# Changing a nanobody's side chains against a Sphingomonas protein

Our target is a core-binding (CB) domain-containing protein from an unclassified Sphingomonas.

Target sequence: MQANAKGVAAGAGGRFELAFAAQFKGGASQPASALPPPDIRDMTPREMADYGFRLFGEGAIDIHTLHRFRRELIATAGTPAADIKMDFAAQARDRLAHLDEVFEPKSSTSYRSLRRLLDFARS

Starting nanobody, numbered sequentially rather than by an antibody scheme: QVQLVESGGGLVQAGGSLRLSCAASGFSIKNYHMYWYRQAPGKEREWVAAISYNGGSTEYADSVKGRFTISRDNAKNTVYLQMNSLKPEDTAVYYCYVNYWPDYWGQGTQVTVSA

Backbone model:
Amino acid sequence: MQANAKGVAAGAGGRFELAFAAQFKGGASQPASALPPPDIRDMTPREMADYGFRLFGEGAIDIHTLHRFRRELIATAGTPAADIKMDFAAQARDRLAHLDEVFEPKSSTSYRSLRRLLDFARS
Amino acid sequence: QVQLVESGGGLVQAGGSLRLSCAASGFSIKNYHMYWYRQAPGKEREWVAAISYNGGSTEYADSVKGRFTISRDNAKNTVYLQMNSLKPEDTAVYYCYVNYWPDYWGQGTQVTVSA
Repeated sequence: MQANAKGVAAGAGGRFELAFAAQFKGGASQPASALPPPDIRDMTPREMADYGFRLFGEGAIDIHTLHRFRRELIATAGTPAADIKMDFAAQARDRLAHLDEVFEPKSSTSYRSLRRLLDFARS
Repeated sequence: QVQLVESGGGLVQAGGSLRLSCAASGFSIKNYHMYWYRQAPGKEREWVAAISYNGGSTEYADSVKGRFTISRDNAKNTVYLQMNSLKPEDTAVYYCYVNYWPDYWGQGTQVTVSA
């Protein structure tokens, strides 16, 4: 388990958090919902950001990893491009290959946040 | 070093066409959405078009929909913007953009559409 931040969905906004709460039926602990978890290999920037906020609020990821989940939405905010599906796992793998190529330490925040993001890619 | 270089801009009469190119270097575009933006004099930079990493989805600003077509050639590491039925209000510097974390912008290419 690489998550080392206790997540509160600070800054996420109450309506967003309420929508997430309504989406999960289990409520008592970890979501054991009847719905499968999202697959970051086929998500829009908007969905990716929403999923990241949920994971952060549950304490599953730290703030640095949340920023990775939000990155494309920040770039596309206010445009229809925020709703185009993409494979975020492929992007993360490509970026990690570059970090390996330049000998970025595996302990770095950049490296660890990308590795953590990949934990949410379904094979 | 990541670099985006736009080309293909120029002066054209209203109703004409231009094809812009964005050549990427320092990374492979194959896994990234690619975007075109433009900035007219005295205005904020605005989004024009986007293409998904695999080319399967495209989106356009309402002002260009039906006239502009974004495309990509991953083997050439290049993105294109075909601009047809150009209008004077399309006059702007056109920028290629990618979020490769961090953001990268090209230097821009000027498109001028005369009445």

Every structure and binding effect here comes from computation, not from measurement.

## Y32V and Y97L

We begin with Y32V in the binder's CDR1 and Y97L in its CDR3, and the result is a predicted loss. Both changes trade an aromatic ring and its hydroxyl for an aliphatic side chain. Neither the starting design nor this mutant settles into a reliable position on the target, so contacts cannot tell us why. The starting design remains the current lead.

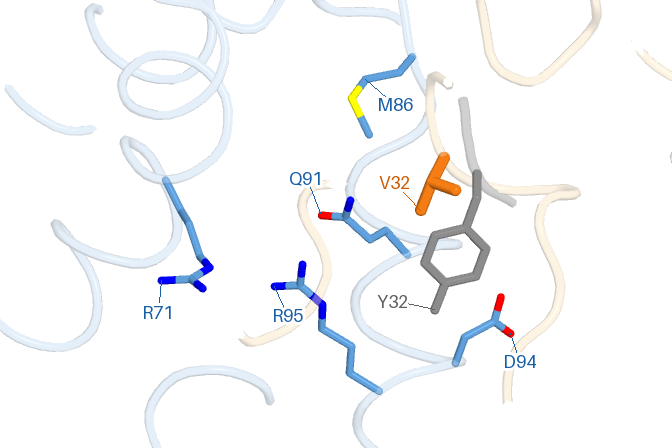
Y32V is shown with target Arg71, Met86, Gln91, Asp94 and Arg95, with the old side chain gray, the new one orange and target residues blue. The close-ups each come from a single predicted structure, whose polar contacts are dashed; the text counts only contacts that most of the models share.

## H33N

Now H33N, in CDR1, which gives a large predicted gain. A credible complex appears, with binder Asn33 resting against target Met86. Asparagine is smaller than histidine but still polar, and it may fit where the ring could not, although we have no trustworthy earlier pose for comparison. This mutant becomes the current lead.

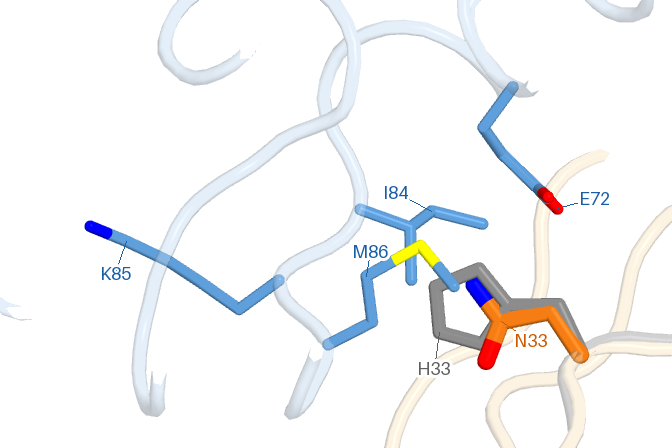
H33N is shown with target Glu72, Ile84, Lys85 and Met86, the old binder laid onto the new pose.

## D103Y

For D103Y, in CDR3, the predicted effect is negative. Binder Asp103 forms a salt bridge with Arg71, on a target helix, whereas tyrosine only grazes that arginine. The likely cost is the lost charge pairing, which a neutral ring cannot supply. We keep the aspartate.

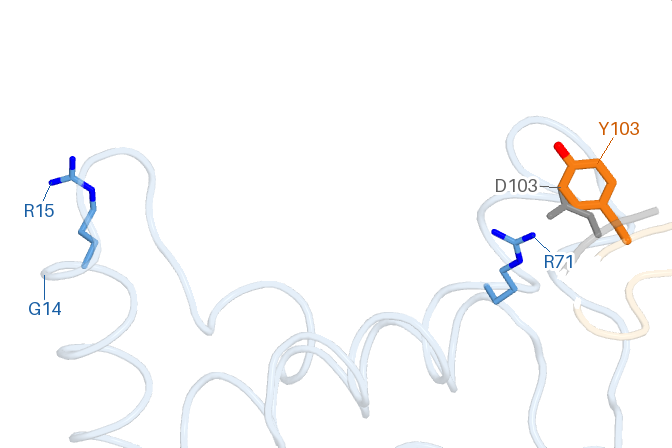
D103Y is shown with target Gly14, Arg15 and Arg71.

## S52G

S52G, in CDR2, leaves predicted binding about where it was. The binder's serine just brushes Ile84 and Lys85 in a target loop, and glycine still brushes Ile84. So the serine's hydroxyl seems to contribute little, and the current lead stands.

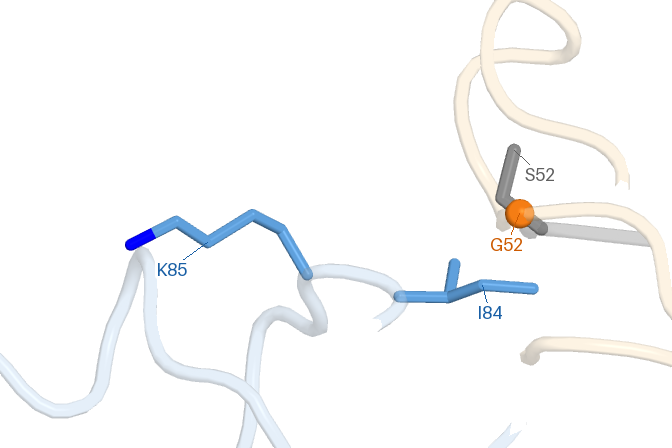
S52G is shown with target Ile84 and Lys85.

## N99Q

Back in CDR3, N99Q brings a large predicted loss. Binder Asn99 lies against target Arg71 and makes hydrogen bonds to that residue's backbone and to target Glu72. Glutamine carries the same amide one carbon farther out, yet the mutant has no dependable pose. Perhaps the space beside this helix is too tight for the extra length. We set the change aside.

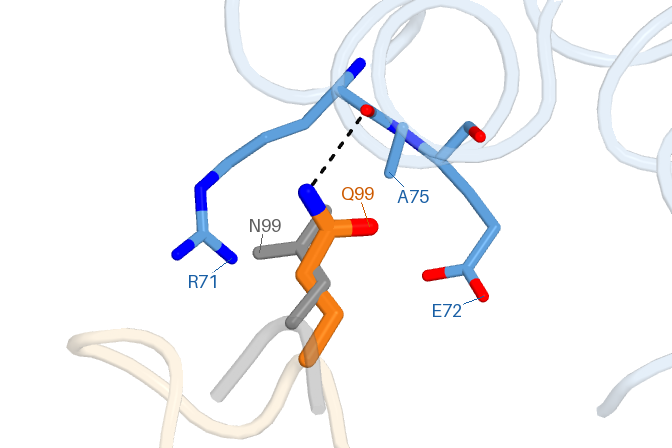
N99Q is shown with target Arg71, Glu72 and Ala75.

## Y104D

With Y104D, at the end of CDR3, the predicted effect is roughly neutral. Neither tyrosine nor aspartate keeps a lasting contact with the target, which may be why so drastic a swap matters so little. The current lead keeps its tyrosine.

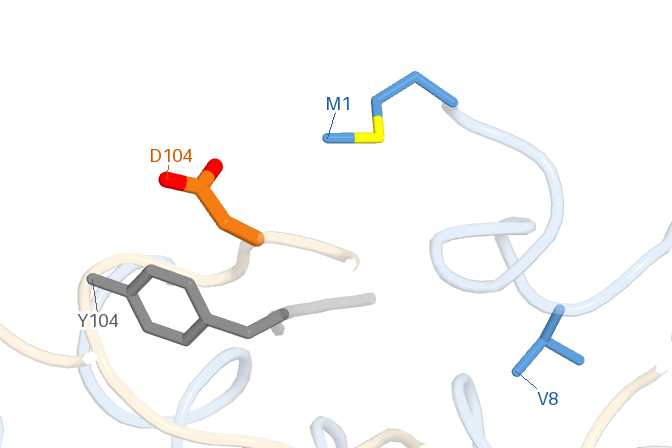
Y104D is shown with target Met1 and Val8.

## N99L

We return to binder position 99 with N99L, and get a predicted loss. Leucine sits against target Arg71 and Glu72 but cannot make the asparagine's side-chain hydrogen bonds. The neighbors shift too: binder Tyr35 loses its packing on target Glu72 and binder Tyr100 leaves target Arg95, while binder Tyr53 picks up target Lys85. The new packing apparently fails to cover these costs, so Asn99 stays.

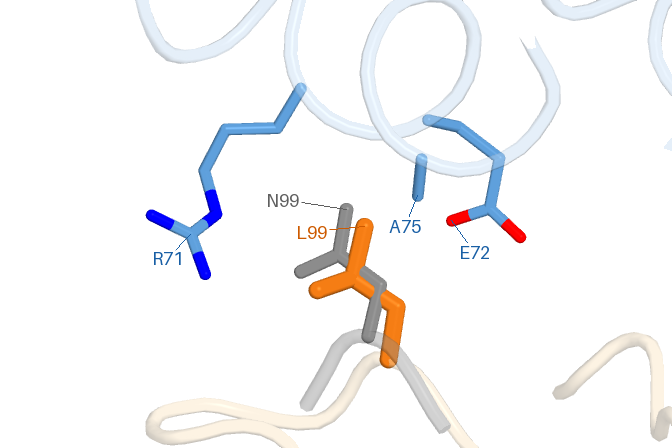
N99L is shown with target Arg71, Glu72 and Ala75.

## Y32N

What about Y32N, in CDR1? The prediction is essentially unchanged. Binder Tyr32 leans on target Gln91 and hydrogen-bonds to target Asp94; asparagine bonds to Gln91 instead. New hydrogen bonds also run from binder Asn31 to Asp94, from binder Tyr100 to the Asp94 backbone, and from the backbone of binder Asn99 to Gln91. This polar patch seems to accept either arrangement, and we stay with the current lead.

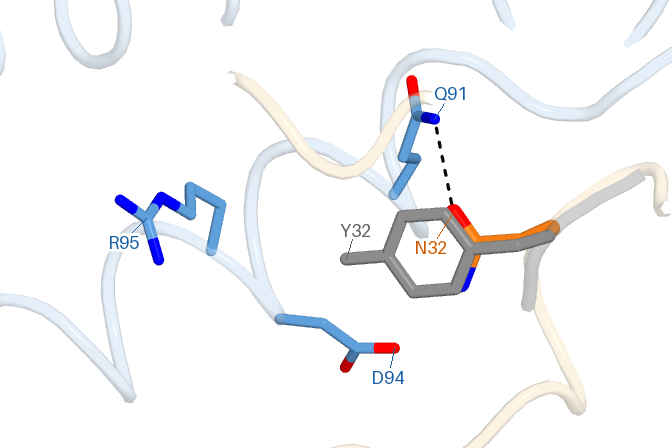
Y32N is shown with target Gln91, Asp94 and Arg95.

## N33T and E59D

Pairing N33T in CDR1 with E59D in CDR2 produces a large predicted loss. In the current lead, binder Asn33 meets target Met86, and binder Glu59 lies along target Pro80 and Ile84. The mutant has no convincing placement at all. Threonine branches close to the backbone and aspartate shortens the reach, so either could spoil the fit, but we cannot separate them. Neither is kept.

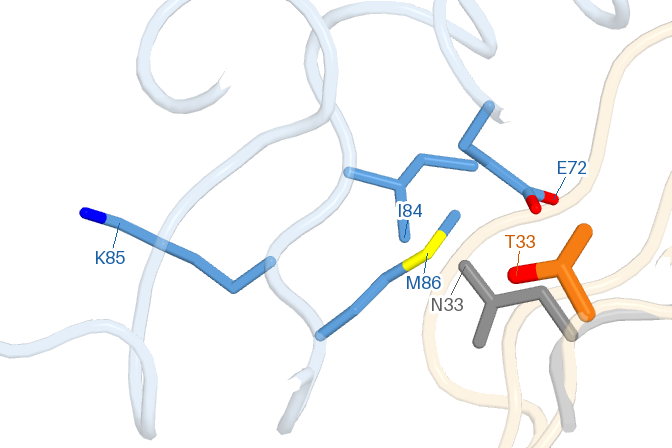
N33T is shown with target Glu72, Ile84, Lys85 and Met86.

## N99V and W101L

Next come N99V and W101L, both in CDR3, and their predicted effect is positive. Binder Val99 gives up the asparagine's hydrogen bonds but packs against target Arg71 and Glu72. Binder Trp101 rests on target Arg68, whereas its leucine replacement settles against target Arg95, Leu99 and Leu114. The backbone hydrogen bond to Arg95 passes from binder position 101 to 99, and binder Tyr100 loses its packing on that arginine.

Leucine among leucines is a natural hydrophobic match, and compact valine may fit where longer residues struggle. Still, neither change is tested alone, so the credit belongs to the pair. Both enter the current lead.

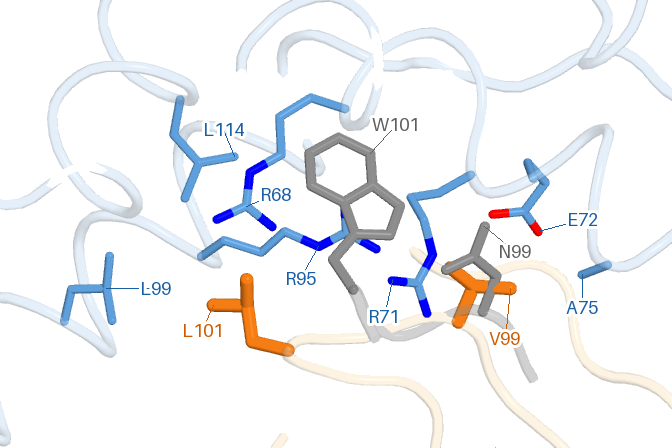
N99V and W101L are shown with target Arg68, Arg71, Glu72, Ala75, Arg95, Leu99 and Leu114.

## G56D

G56D, in CDR2, yields a predicted gain. Neither the glycine nor the aspartate makes a persistent contact with the target, so the contacts leave this result unexplained. Aspartate adds negative charge and restricts the backbone, but any benefit from that is conjecture. We carry Asp56 forward in the current lead.

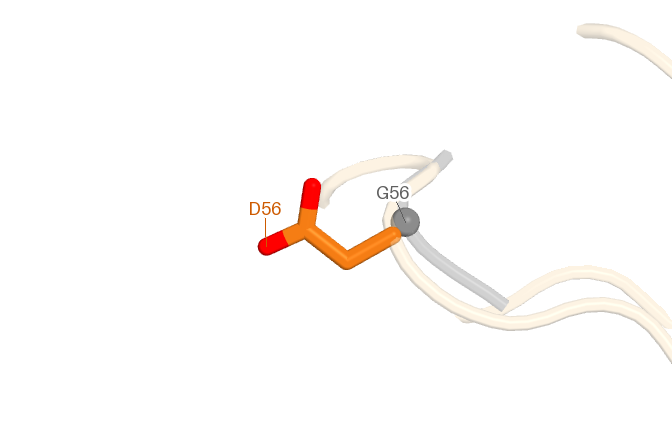
G56D is shown with no target residue close enough to be drawn.

## D103K

Reversing a CDR3 charge with D103K gives a predicted loss. The salt bridge to target Arg71 disappears, and lysine only skims that residue and target Ile74, though binder Leu101 gains packing on target His98. As with tyrosine, the missing negative charge is the probable cause. Asp103 stays.

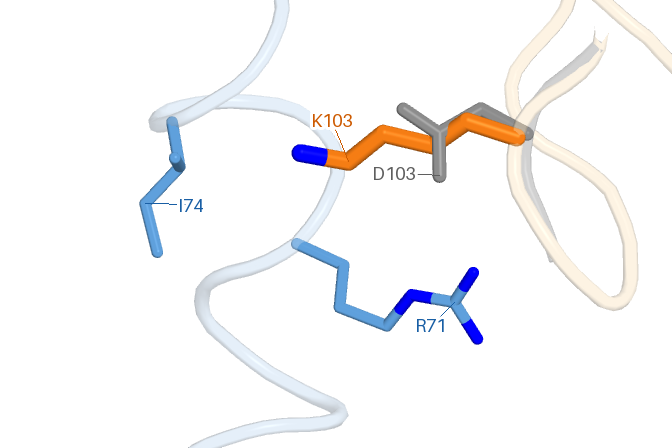
D103K is shown with target Arg71 and Ile74, the old binder laid onto the new pose.

## Y35F

Y35F removes just a hydroxyl from CDR1, and the predicted effect is strongly negative. The ring still lies on target Thr76 and Ala81, but the hydrogen bond to target Glu72 is gone. At target Ala75, binder Tyr37 loses its hydrogen bond to the backbone and binder Tyr97 loses its packing.

There are new contacts: the backbones of binder Tyr100 and Leu101 bond to target Arg71, and Leu101 reaches target His98. Evidently they do not compensate, which suggests that the hydroxyl holds this part of the interface in register. We keep Tyr35.

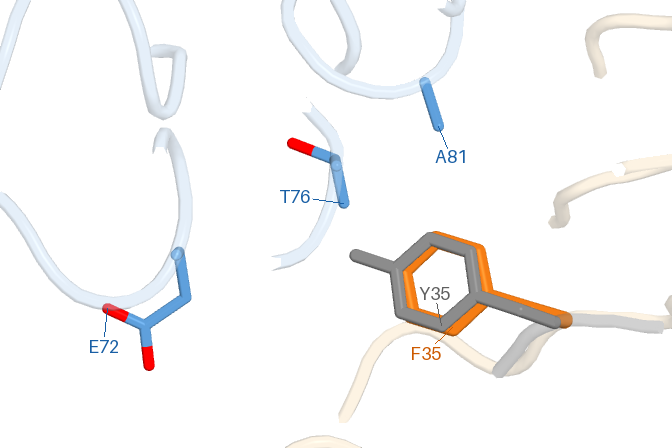
Y35F is shown with target Glu72, Thr76 and Ala81.

## Y97R and Y100L

Together, Y97R and Y100L in CDR3 come out as a predicted loss. Binder Arg97 preserves the tyrosine's packing on target Ala75 and adds a hydrogen bond to its backbone, but it also puts positive charge near target Arg71. Binder Leu100 gives up the ring's contact with target His98 and only grazes target Arg71 and Arg95, while binder Val99 gains contact with Ala75. Repulsion, lost ring packing or both could be responsible. The current lead is unchanged.

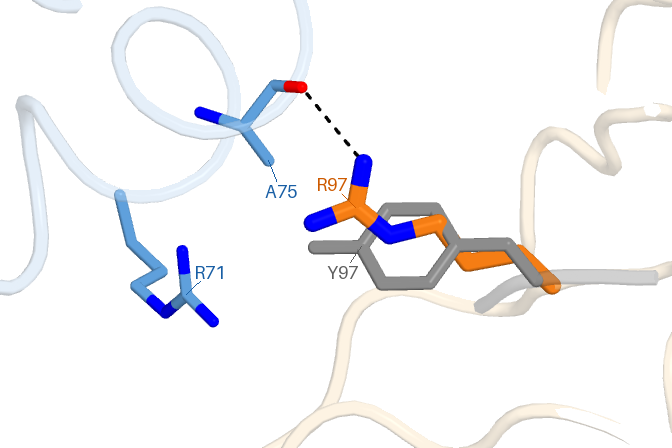
Y97R is shown with target Arg71 and Ala75.

## S52P and D103L

A large predicted loss follows from combining S52P in CDR2 with D103L in CDR3. Binder Pro52 presses on target Ile84, which serine only brushes, and binder Leu101 picks up target His98. But binder Leu103 has no stable target contact, so the salt bridge with target Arg71 is gone again. That fits the other losses at this position, though proline may also strain CDR2. We take neither change.

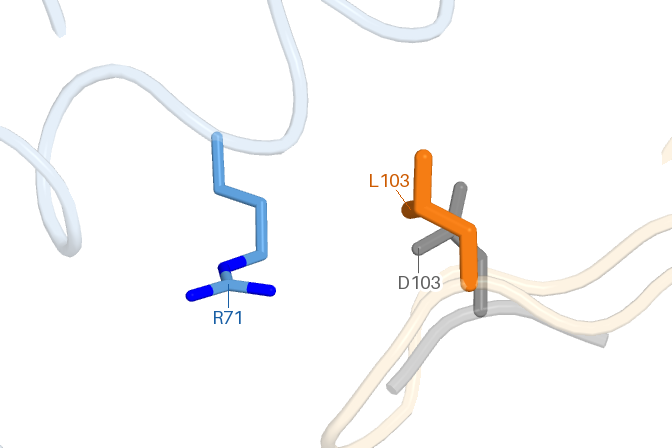
D103L is shown with target Arg71.

## Y100I

For Y100I, in CDR3, we see a large predicted loss. Binder Tyr100 rests on target His98, while isoleucine makes only glancing contact with target Arg71 and Arg95. Its neighbors let go as well: binder Val99 loses its backbone hydrogen bond to Arg95, and binder Leu101 comes away from Arg95 and target Leu99.

Leucine at binder position 100 also misses His98, so the ring may help seat the loop, and isoleucine's branching near the backbone may disturb it further. Tyr100 stays.

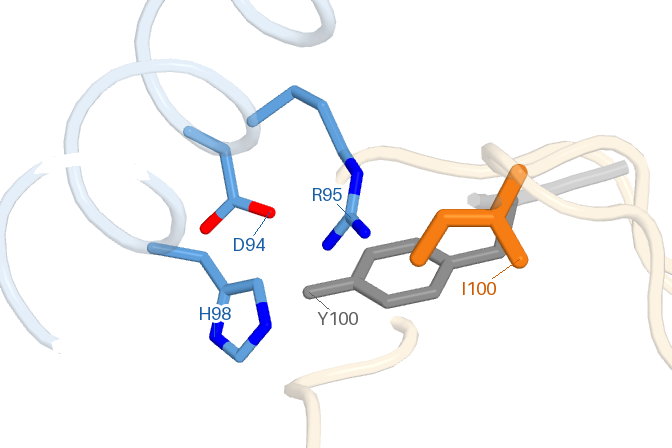
Y100I is shown with target Asp94, Arg95 and His98.

## N33S and L101Y

With N33S in CDR1 and L101Y in CDR3, the predicted effect is sharply negative. The current lead places Asn33 on target Met86 and Leu101 against target Arg95, Leu99 and Leu114, but the mutant cannot be placed with any certainty. Serine may be too short, or tyrosine may suit the leucine patch poorly; this pair cannot tell us which. Both changes are dropped.

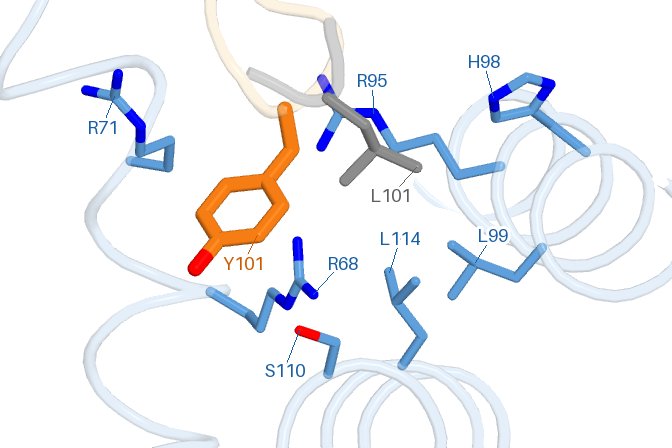
L101Y is shown with target Arg68, Arg71, Arg95, His98, Leu99, Ser110 and Leu114.

## What this target wants from a binder

The best design overall carries H33N, G56D, N99V and W101L. It shows a large predicted gain over the start, and its interface is modelled with confidence.

Final sequence: QVQLVESGGGLVQAGGSLRLSCAASGFSIKNYNMYWYRQAPGKEREWVAAISYNGDSTEYADSVKGRFTISRDNAKNTVYLQMNSLKPEDTAVYYCYVVYLPDYWGQGTQVTVSA

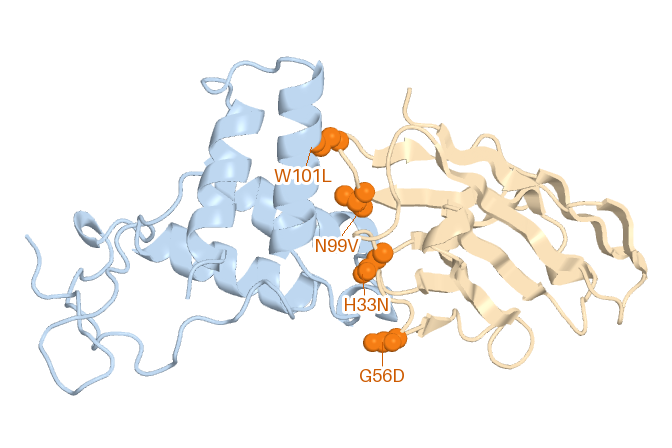
The whole final complex is shown with the target pale blue, the binder pale orange and the side chains that differ from the start as orange spheres.

In CDR1, the predictions favor asparagine at binder position 33, against target Met86, and tyrosine at 35, with its hydroxyl bonded to target Glu72. In CDR3, they favor an aromatic ring at 100 for target His98 and a negative charge at 103 for target Arg71. They also favor, as a pair, compact valine at 99 beside target Glu72 and leucine at 101 on the target's Leu99 and Leu114 patch. Aspartate at binder position 56 is preferred to glycine for reasons we cannot see.

Around these, binder Tyr37 and Tyr97 meet target Ala75, while binder Trp47, Ala50, Tyr53 and Glu59 cover the target stretch from Thr79 to Asp87, though none of these is tested alone. The binder seems to have some freedom at positions 32, 52 and 104, where asparagine, glycine and aspartate respectively make little difference.

The predictions argue against removing the binder's Tyr35 hydroxyl, putting glutamine or leucine at 99, replacing the ring at 100 with a branched aliphatic side chain, or giving up the negative charge that faces target Arg71.